Binder variants against an AraC family regulator

The target was the mar-sox-rob regulon activator, an AraC family transcriptional regulator from Enterobacterales.

Target sequence: MQKEIIISLTEWIDQNLGNNLSIDEVAAKSGYSKWHLQRMFRAMTRQTLGDYIRDRRLAKAAEALCVSQRPVFDIALQYGYESQQTFSRVFRRKFDLTPTAYRHSQRCRPVPAFSNVGSLS

Starting binder sequence: QSILELMKELVRAFEANNVRTKYDRRMLKNLRKQKRYLQRKAGEEPEDEDEEEGEEGGLEDDDFIEIMQDVVERYSNPEARRFARMIIRALRAH

Predicted complex (target, then binder):
Amino acid sequence: MQKEIIISLTEWIDQNLGNNLSIDEVAAKSGYSKWHLQRMFRAMTRQTLGDYIRDRRLAKAAEALCVSQRPVFDIALQYGYESQQTFSRVFRRKFDLTPTAYRHSQRCRPVPAFSNVGSLS
Amino acid sequence: QSILELMKELVRAFEANNVRTKYDRRMLKNLRKQKRYLQRKAGEEPEDEDEEEGEEGGLEDDDFIEIMQDVVERYSNPEARRFARMIIRALRAH
């Protein structure tokens, strides 16, 4: 029951990442308070809801880098980063490459939508 | 001429040239952040009043080159374009 709720919510999150999704919006969709949602989400996924959303946004940003020639700055702004410096730092921590290097690498491949959710418990 | 001095000139030219849109203001903030990083790296006191609590690192050379290319492609101001091109050349000379 809680597992089905979390799976359904992660699917909805993935479909709504382009709207600069906030934890408040996710909680409203789920029908739970932020506190209960985050506790339940961490218990089921072993990561915070905020980390999950950030990881999914980075995955979508990585896809955008590969499938388009849009400036890296524009992609950073699309996913809510204040500066390219912040985006580049977070991106490098996740992918071990700068956004520019990643775009030109052989690693430019579609990122599965559920890669971070696949390790429930 | 150093990359820091070129960046100072680029920011000055960008500030003088009709920052009109929200996008332009965000670009300028980003350019000022990079200038501030270069100033700290060179041991200068930053002039900007923004306390971006930066302590953030600057852009790696490849990302720095790319945003300079974006400036060249997006903006028509000849001084900004010239300084951005000079920065690209200096970064590639490493």

All structures and binding outcomes here were computed, and none was measured.

Variant 1. D62Y and E66M changed the binder's third helix. D62 had hydrogen-bonded to target T98 and touched T100, while E66 had met target V72, hydrogen-bonded to T100 and formed a salt bridge with R103. On assessment, the binder was predicted to fall far below the starting design. No reliable pose emerged, perhaps because both swaps removed polar links.

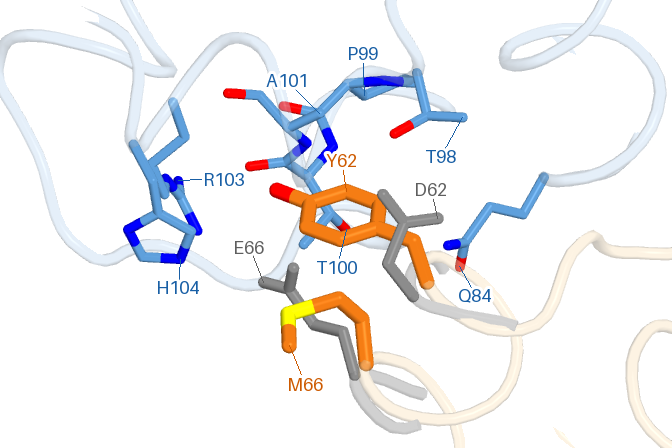
D62Y and E66M laid onto the earlier pose near target T98, T100 and R103, with old side chains gray, new ones orange and target residues blue. Only one of the repeated predictions is pictured each time, with dashes for its possible hydrogen bonds; the text follows the consensus of the predictions, so the two can differ.

Variant 2. L59F altered a loop leucine lying against target Q84 and Q85, and D62T replaced the aspartate bonded to target T98. The predicted verdict was greatly reduced binding. The binder could not be placed with confidence, and neither swap could be singled out.

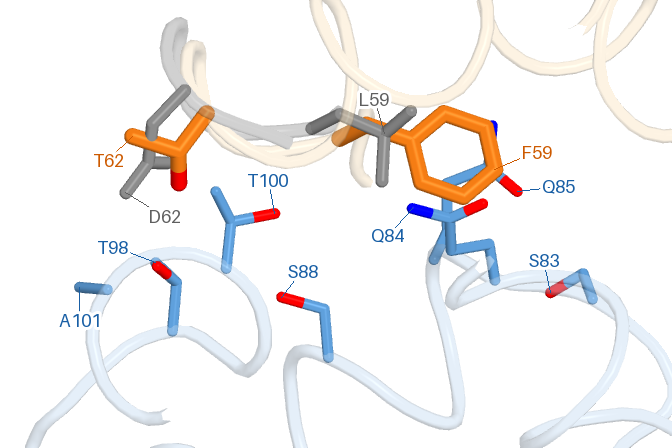
L59F and D62T superimposed on the earlier pose, with target Q84, Q85, T98 and T100.

Variant 3. Q34N shortened a second-helix glutamine that only grazed target Q85. With this swap introduced, the forecast for binding was severe impairment. The pose became uncertain, a loss that so faint a contact did not explain.

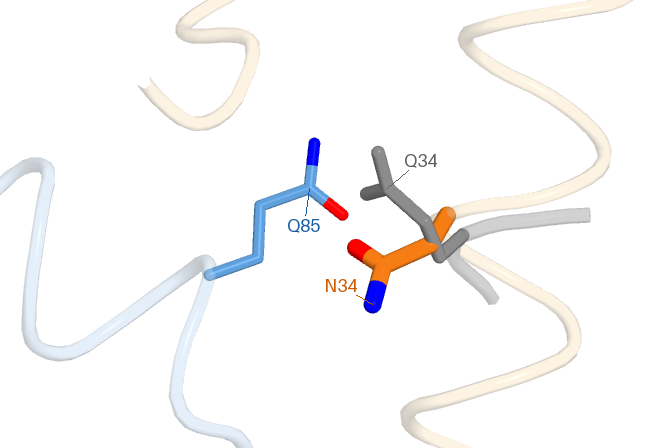
Q34N beside target Q85.

Variant 4. N30Y came with L59N. Binder N30, in the second helix, had touched target F73 and hydrogen-bonded to the Q84 backbone and, through its own backbone, to Q85. Binder L59 had rested on those same glutamines. Assessed together, the swaps were predicted to leave the binder far behind the running best. No dependable pose remained. Tyrosine may have crowded a snug polar site, or asparagine may have weakened the loop's packing.

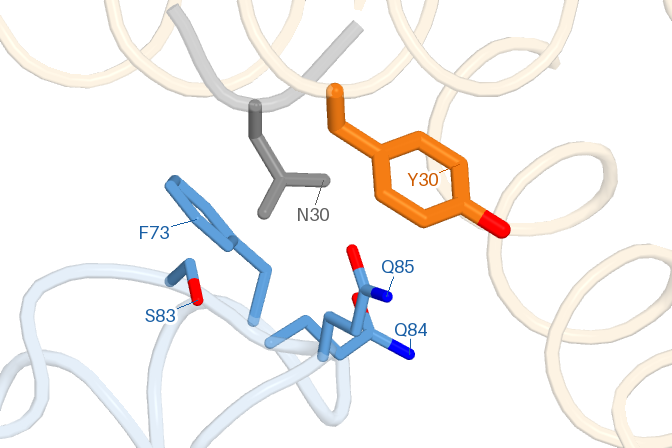
N30Y among target F73, S83, Q84 and Q85.

Variant 5. Y23R replaced a second-helix tyrosine that lay against target F73, D74 and L77 and hydrogen-bonded to D74. E66L removed the glutamate linked to target T100 and R103. The computed verdict was much weaker binding. Without a trustworthy pose, the two effects could not be separated.

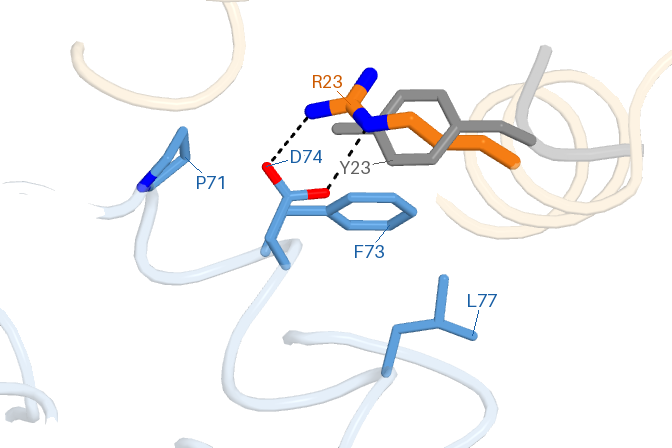
Y23R with target P71, F73, D74 and L77.

Variant 6. D63N and E66Q turned two third-helix acids into amides. D63 had hydrogen-bonded to target S88 and to both the side chain and backbone of T100, and E66 had paired with target R103. Once both were introduced, the prediction was heavy impairment. No convincing pose was found. Since side-chain size hardly changed, lost charge or altered hydrogen bonding seemed the likelier cause.

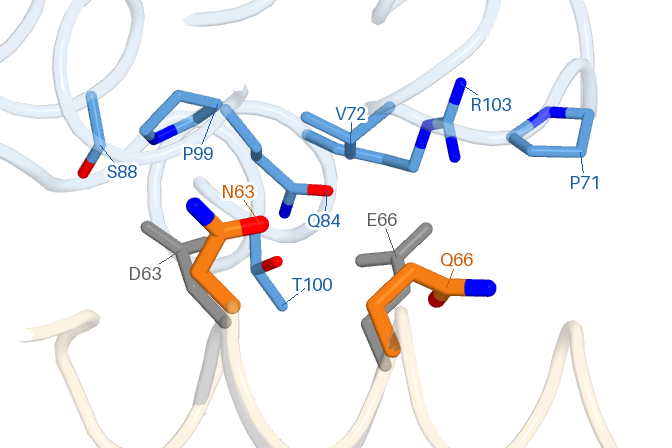
D63N and E66Q laid onto the earlier pose, near target S88, T100 and R103.

Variant 7. E66T alone replaced the glutamate that reached target V72, T100 and R103. When assessed, the binder was predicted to outperform the running best, and the swap was carried forward. T66 kept only a hydrogen bond to target T100. The salt bridge was apparently dispensable, and a short side chain may have reached T100 at less cost in flexibility.

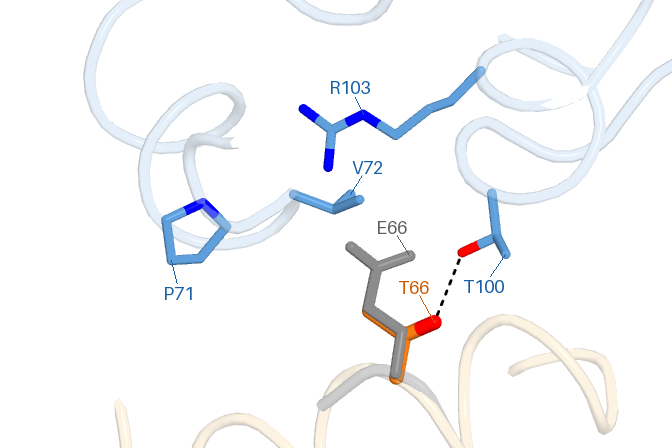
E66T with target V72, T100 and R103.

Variant 8. Q34G removed the side chain brushing target Q85, and I67H replaced a third-helix isoleucine resting on target Q84. The modelled verdict was sharply reduced binding. The binder's placement was unresolved. Glycine could have loosened its helix, or histidine could have fitted poorly where a nonpolar group had sat.

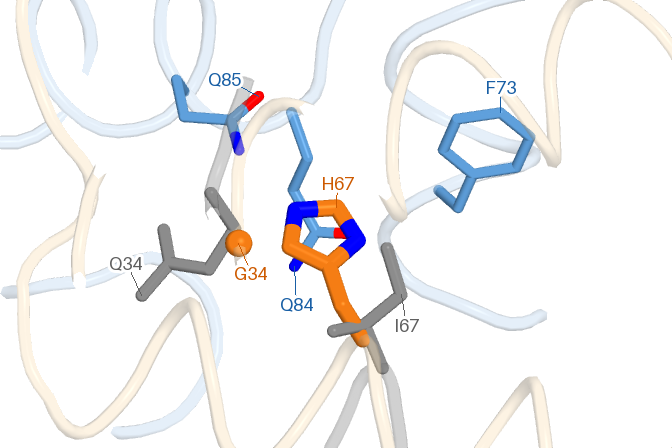
Q34G and I67H overlaid on the earlier pose, with target F73, Q84 and Q85.

Variant 9. D70Y and R74Y changed the third helix, where D70 had touched target P71 and R74 had formed a salt bridge with target D74. With the tyrosines introduced, the expected result was impaired binding. Y70 still met P71, but Y74 found no lasting partner, and binder I67 lost contact with target Q84. The missing charge pair plausibly contributed.

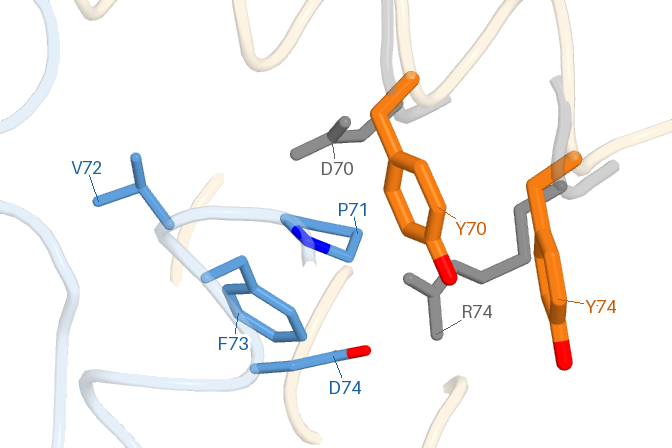
D70Y and R74Y beside target P71, F73 and D74.

Variant 10. Y23R, now alone, replaced the tyrosine contacting target F73, D74 and L77. Assessed this way, the binder was predicted to perform like the running best, and the swap was not kept. R23 stayed on F73, left L77 and formed a salt bridge with D74, while binder R26 gained a hydrogen bond to the target's E82 backbone. Gains and losses seemingly balanced. This cast suspicion on E66L in variant 5, although the backgrounds differed.

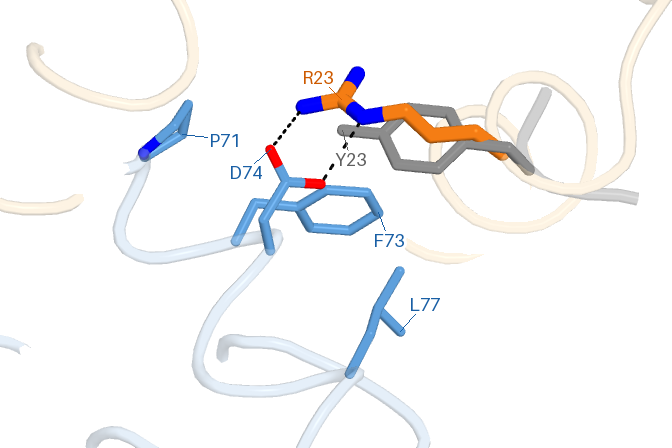
Y23R near target F73, D74 and L77.

Variant 11. E60L replaced a loop glutamate that touched target T98 and paired with R92, and R74K replaced the arginine paired with target D74. The predicted verdict was far poorer binding. No pose could be trusted. Leucine could not form a salt bridge, and lysine may have lacked arginine's reach, but neither swap was isolated.

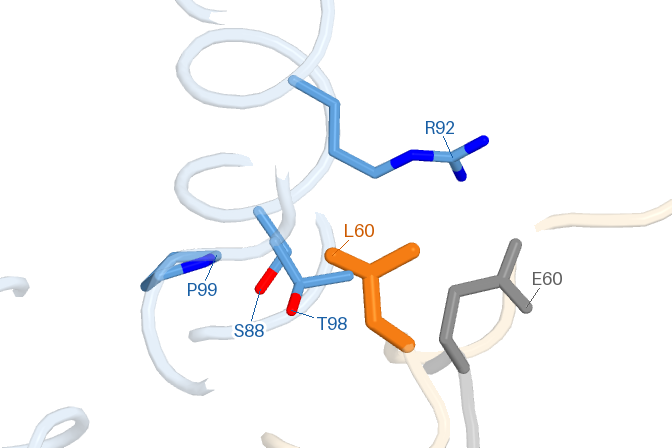
E60L laid onto the earlier pose, near target R92 and T98.

Variant 12. R26L and D70L replaced charged residues sitting against target L77 and P71, from the second and third helices respectively. With both leucines introduced, the forecast was improved binding, and both were carried forward. L26 touched target L77 and E82, and L70 touched target P71 and F73. Binder N30 gained a hydrogen bond to the E82 backbone, binder T66 traded its bond to target T100 for packing, and binder D63 left target T98. Nonpolar side chains probably suited this largely hydrophobic patch better.

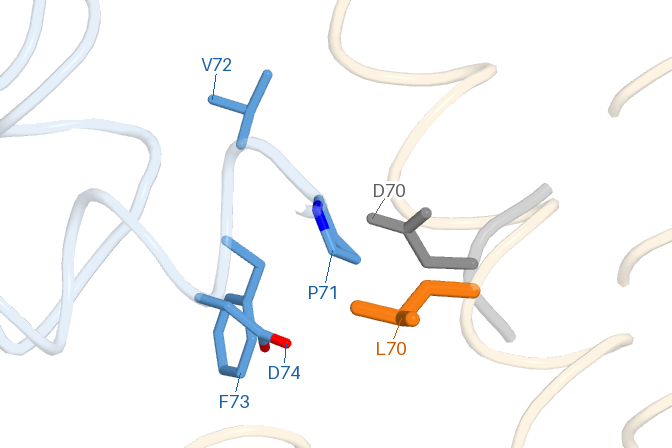
D70L with target P71, V72, F73 and D74.

Variant 13. Y23L removed the ring on target F73 and L77 and the hydroxyl available to D74, while D63H replaced the aspartate bonded to target S88 and T100. On assessment, the binder was predicted to underperform the running best by a wide margin. It had no well-defined pose, possibly because hydrogen bonding suffered at both sites.

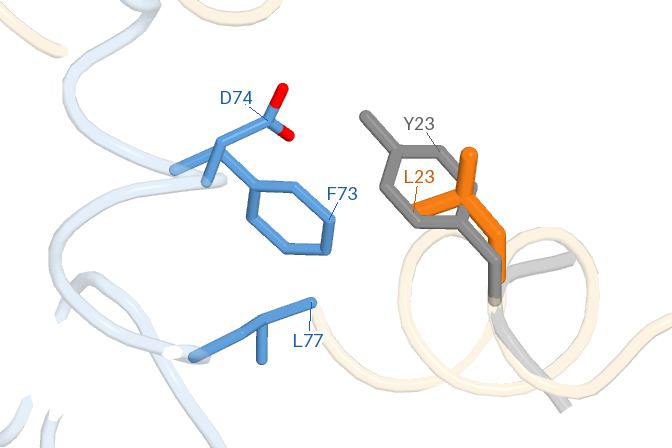
Y23L superimposed on the earlier pose, with target F73, D74 and L77.

Variant 14. D62I replaced the aspartate that hydrogen-bonded to target T98 and lay against T98 and T100. The computed verdict was greatly reduced binding. No reliable pose was obtained. A branched hydrocarbon could not accept that hydrogen bond and may also have crowded the threonines.

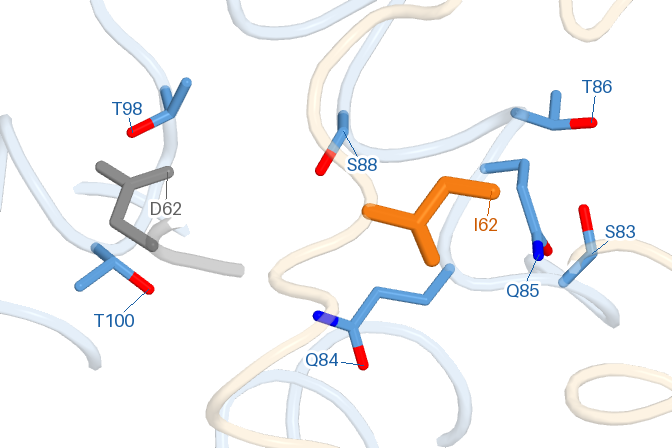
D62I overlaid on the earlier pose, with target Q84, S88, T98 and T100.

Variant 15. D62A trimmed the same aspartate, the partner of target T98 and T100, to a methyl group. With alanine introduced, the prediction was impairment. A62 touched only T100, binder D63 lost its bond to that residue's backbone, and binder T66 lost its packing there. Aspartate therefore seemed to steady its neighbours too, and alanine's small size may explain why it cost less than isoleucine.

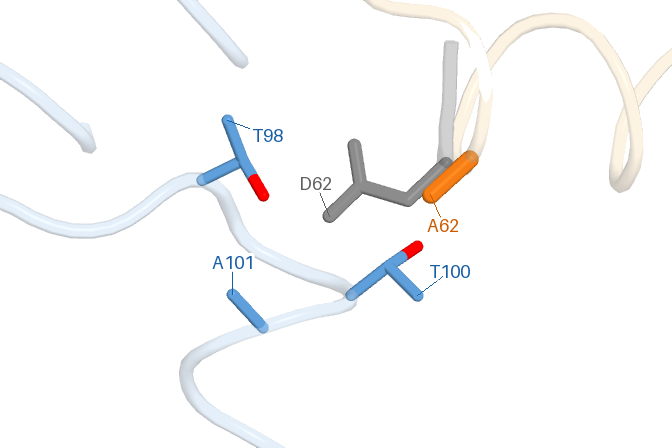
D62A beside target T98, T100 and A101.

Variant 16. Y23W enlarged the ring contacting target F73, D74 and L77, and E56D shortened a loop glutamate that scarcely reached target R89. Assessed as a pair, the swaps were predicted to underperform the running best. W23 retained only F73, while D56 met target Q85 and hydrogen-bonded to T86. The losses at binder position 23 may have outweighed the loop's gains.

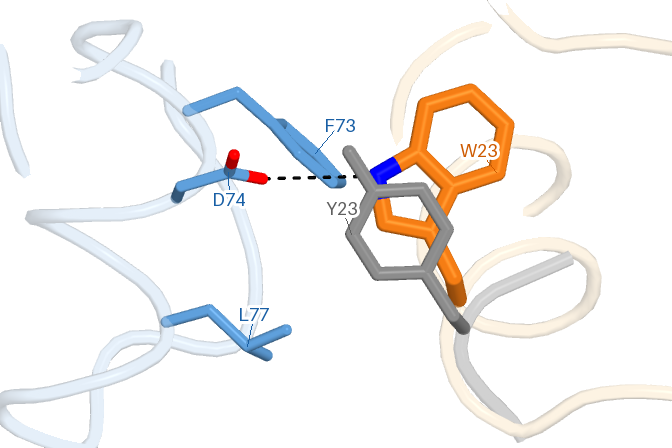
Y23W with target F73, D74 and L77.

Variant 17. N30L replaced the asparagine that touched target F73 and S83 and bonded to the E82 and Q84 backbones. D63G removed the side chain bonded to target S88 and T100. The modelled verdict was much weaker binding. L30 lay on F73 and Q84 and kept its backbone bond to target Q85, but G63 only skimmed Q84 and T100. Binder K33 and T66 also lost packing. The vanished side-chain hydrogen bonds were a likely cause.

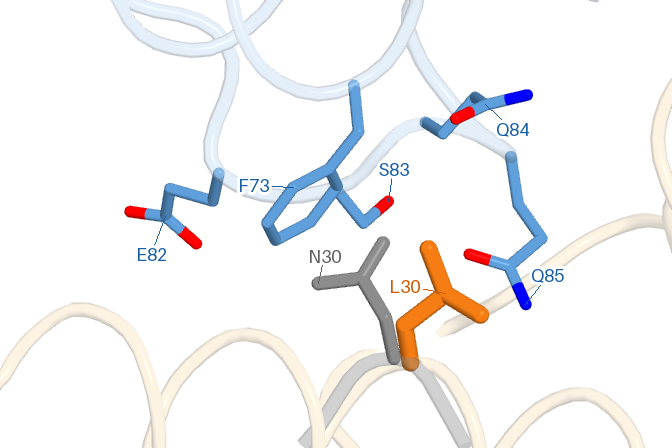
N30L among target F73, E82, S83, Q84 and Q85.

Variant 18. Q34S and E56Q changed residues in marginal contact with target Q85 and R89, respectively. With these introduced, the expected result was severe impairment. S34 hydrogen-bonded to Q85, Q56 held no steady contact, and binder D62 and T66 lost packing on target T98 and T100, respectively. These modest changes did not readily explain so large a drop.

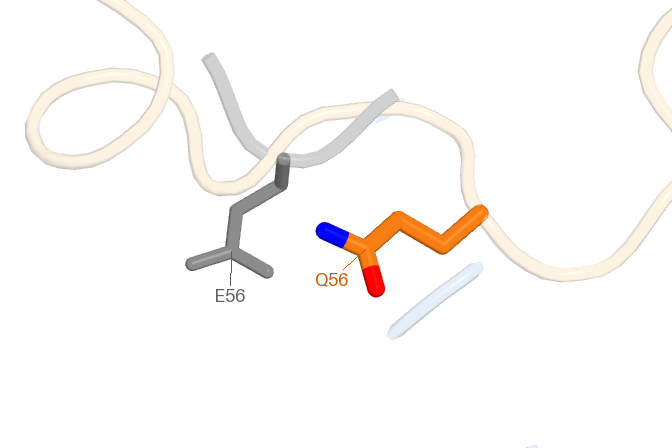
E56Q, with the old binder laid onto the new pose and no target residue near enough to draw.

Variant 19. K33Q replaced a second-helix lysine lying along target S83 and Q85, and L70V shortened the leucine on target P71 and F73. When assessed, the binder was predicted to outperform the running best, and both swaps were kept. Q33 hydrogen-bonded to S83 and, through its backbone, to Q85, while V70 touched only P71. Binder Q34 gained a bond to Q85 as the binder's N30 backbone lost one, and the binder's D63 backbone bonded to target Q84. This reworked polar network may have helped, though neither swap was tested alone.

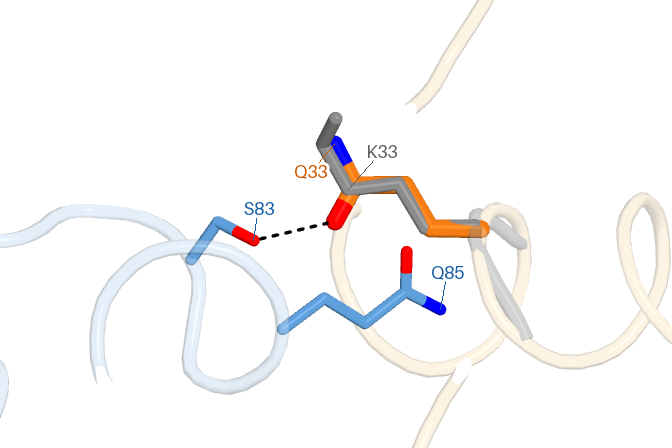
K33Q beside target S83 and Q85.

Variant 19 was the best overall, carrying R26L, K33Q, E66T and D70V relative to the start. It was predicted to bind far better than the starting design, with a confidently modelled interface.

Final binder sequence: QSILELMKELVRAFEANNVRTKYDRLMLKNLRQQKRYLQRKAGEEPEDEDEEEGEEGGLEDDDFITIMQVVVERYSNPEARRFARMIIRALRAH

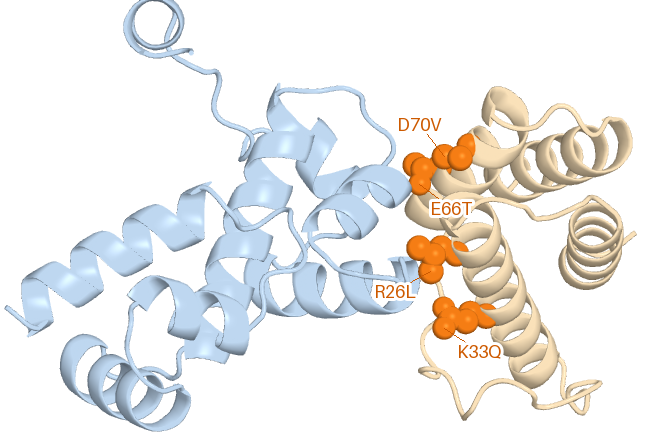
The whole final complex, with the target pale blue, the binder pale orange and side chains that differ from the start as orange spheres.

The predictions favored a binder that covered the target's hydrophobic P71, F73 and L77 with aromatic or aliphatic side chains, here Y23, L26, M27, I67 and V70. Along target E82 to Q85, they favored hydrogen-bonding amides at binder positions 30, 33 and 34, with L59 packed alongside. Near target S88, T98 and T100, they favored aspartates at binder positions 62 and 63 and threonine at 66. Binder K29, E60 and R74 supplied charges complementary to target E82, R92 and D74, respectively.

Single swaps gave the clearest guidance, favoring T66, tolerating arginine at 23, and arguing against asparagine at 34 and isoleucine or alanine at 62. Paired swaps suggested, less certainly, that a binder should avoid replacing its N30, L59, D63 or I67, disturbing the salt bridges of its E60 and R74, or placing leucine or tryptophan at 23.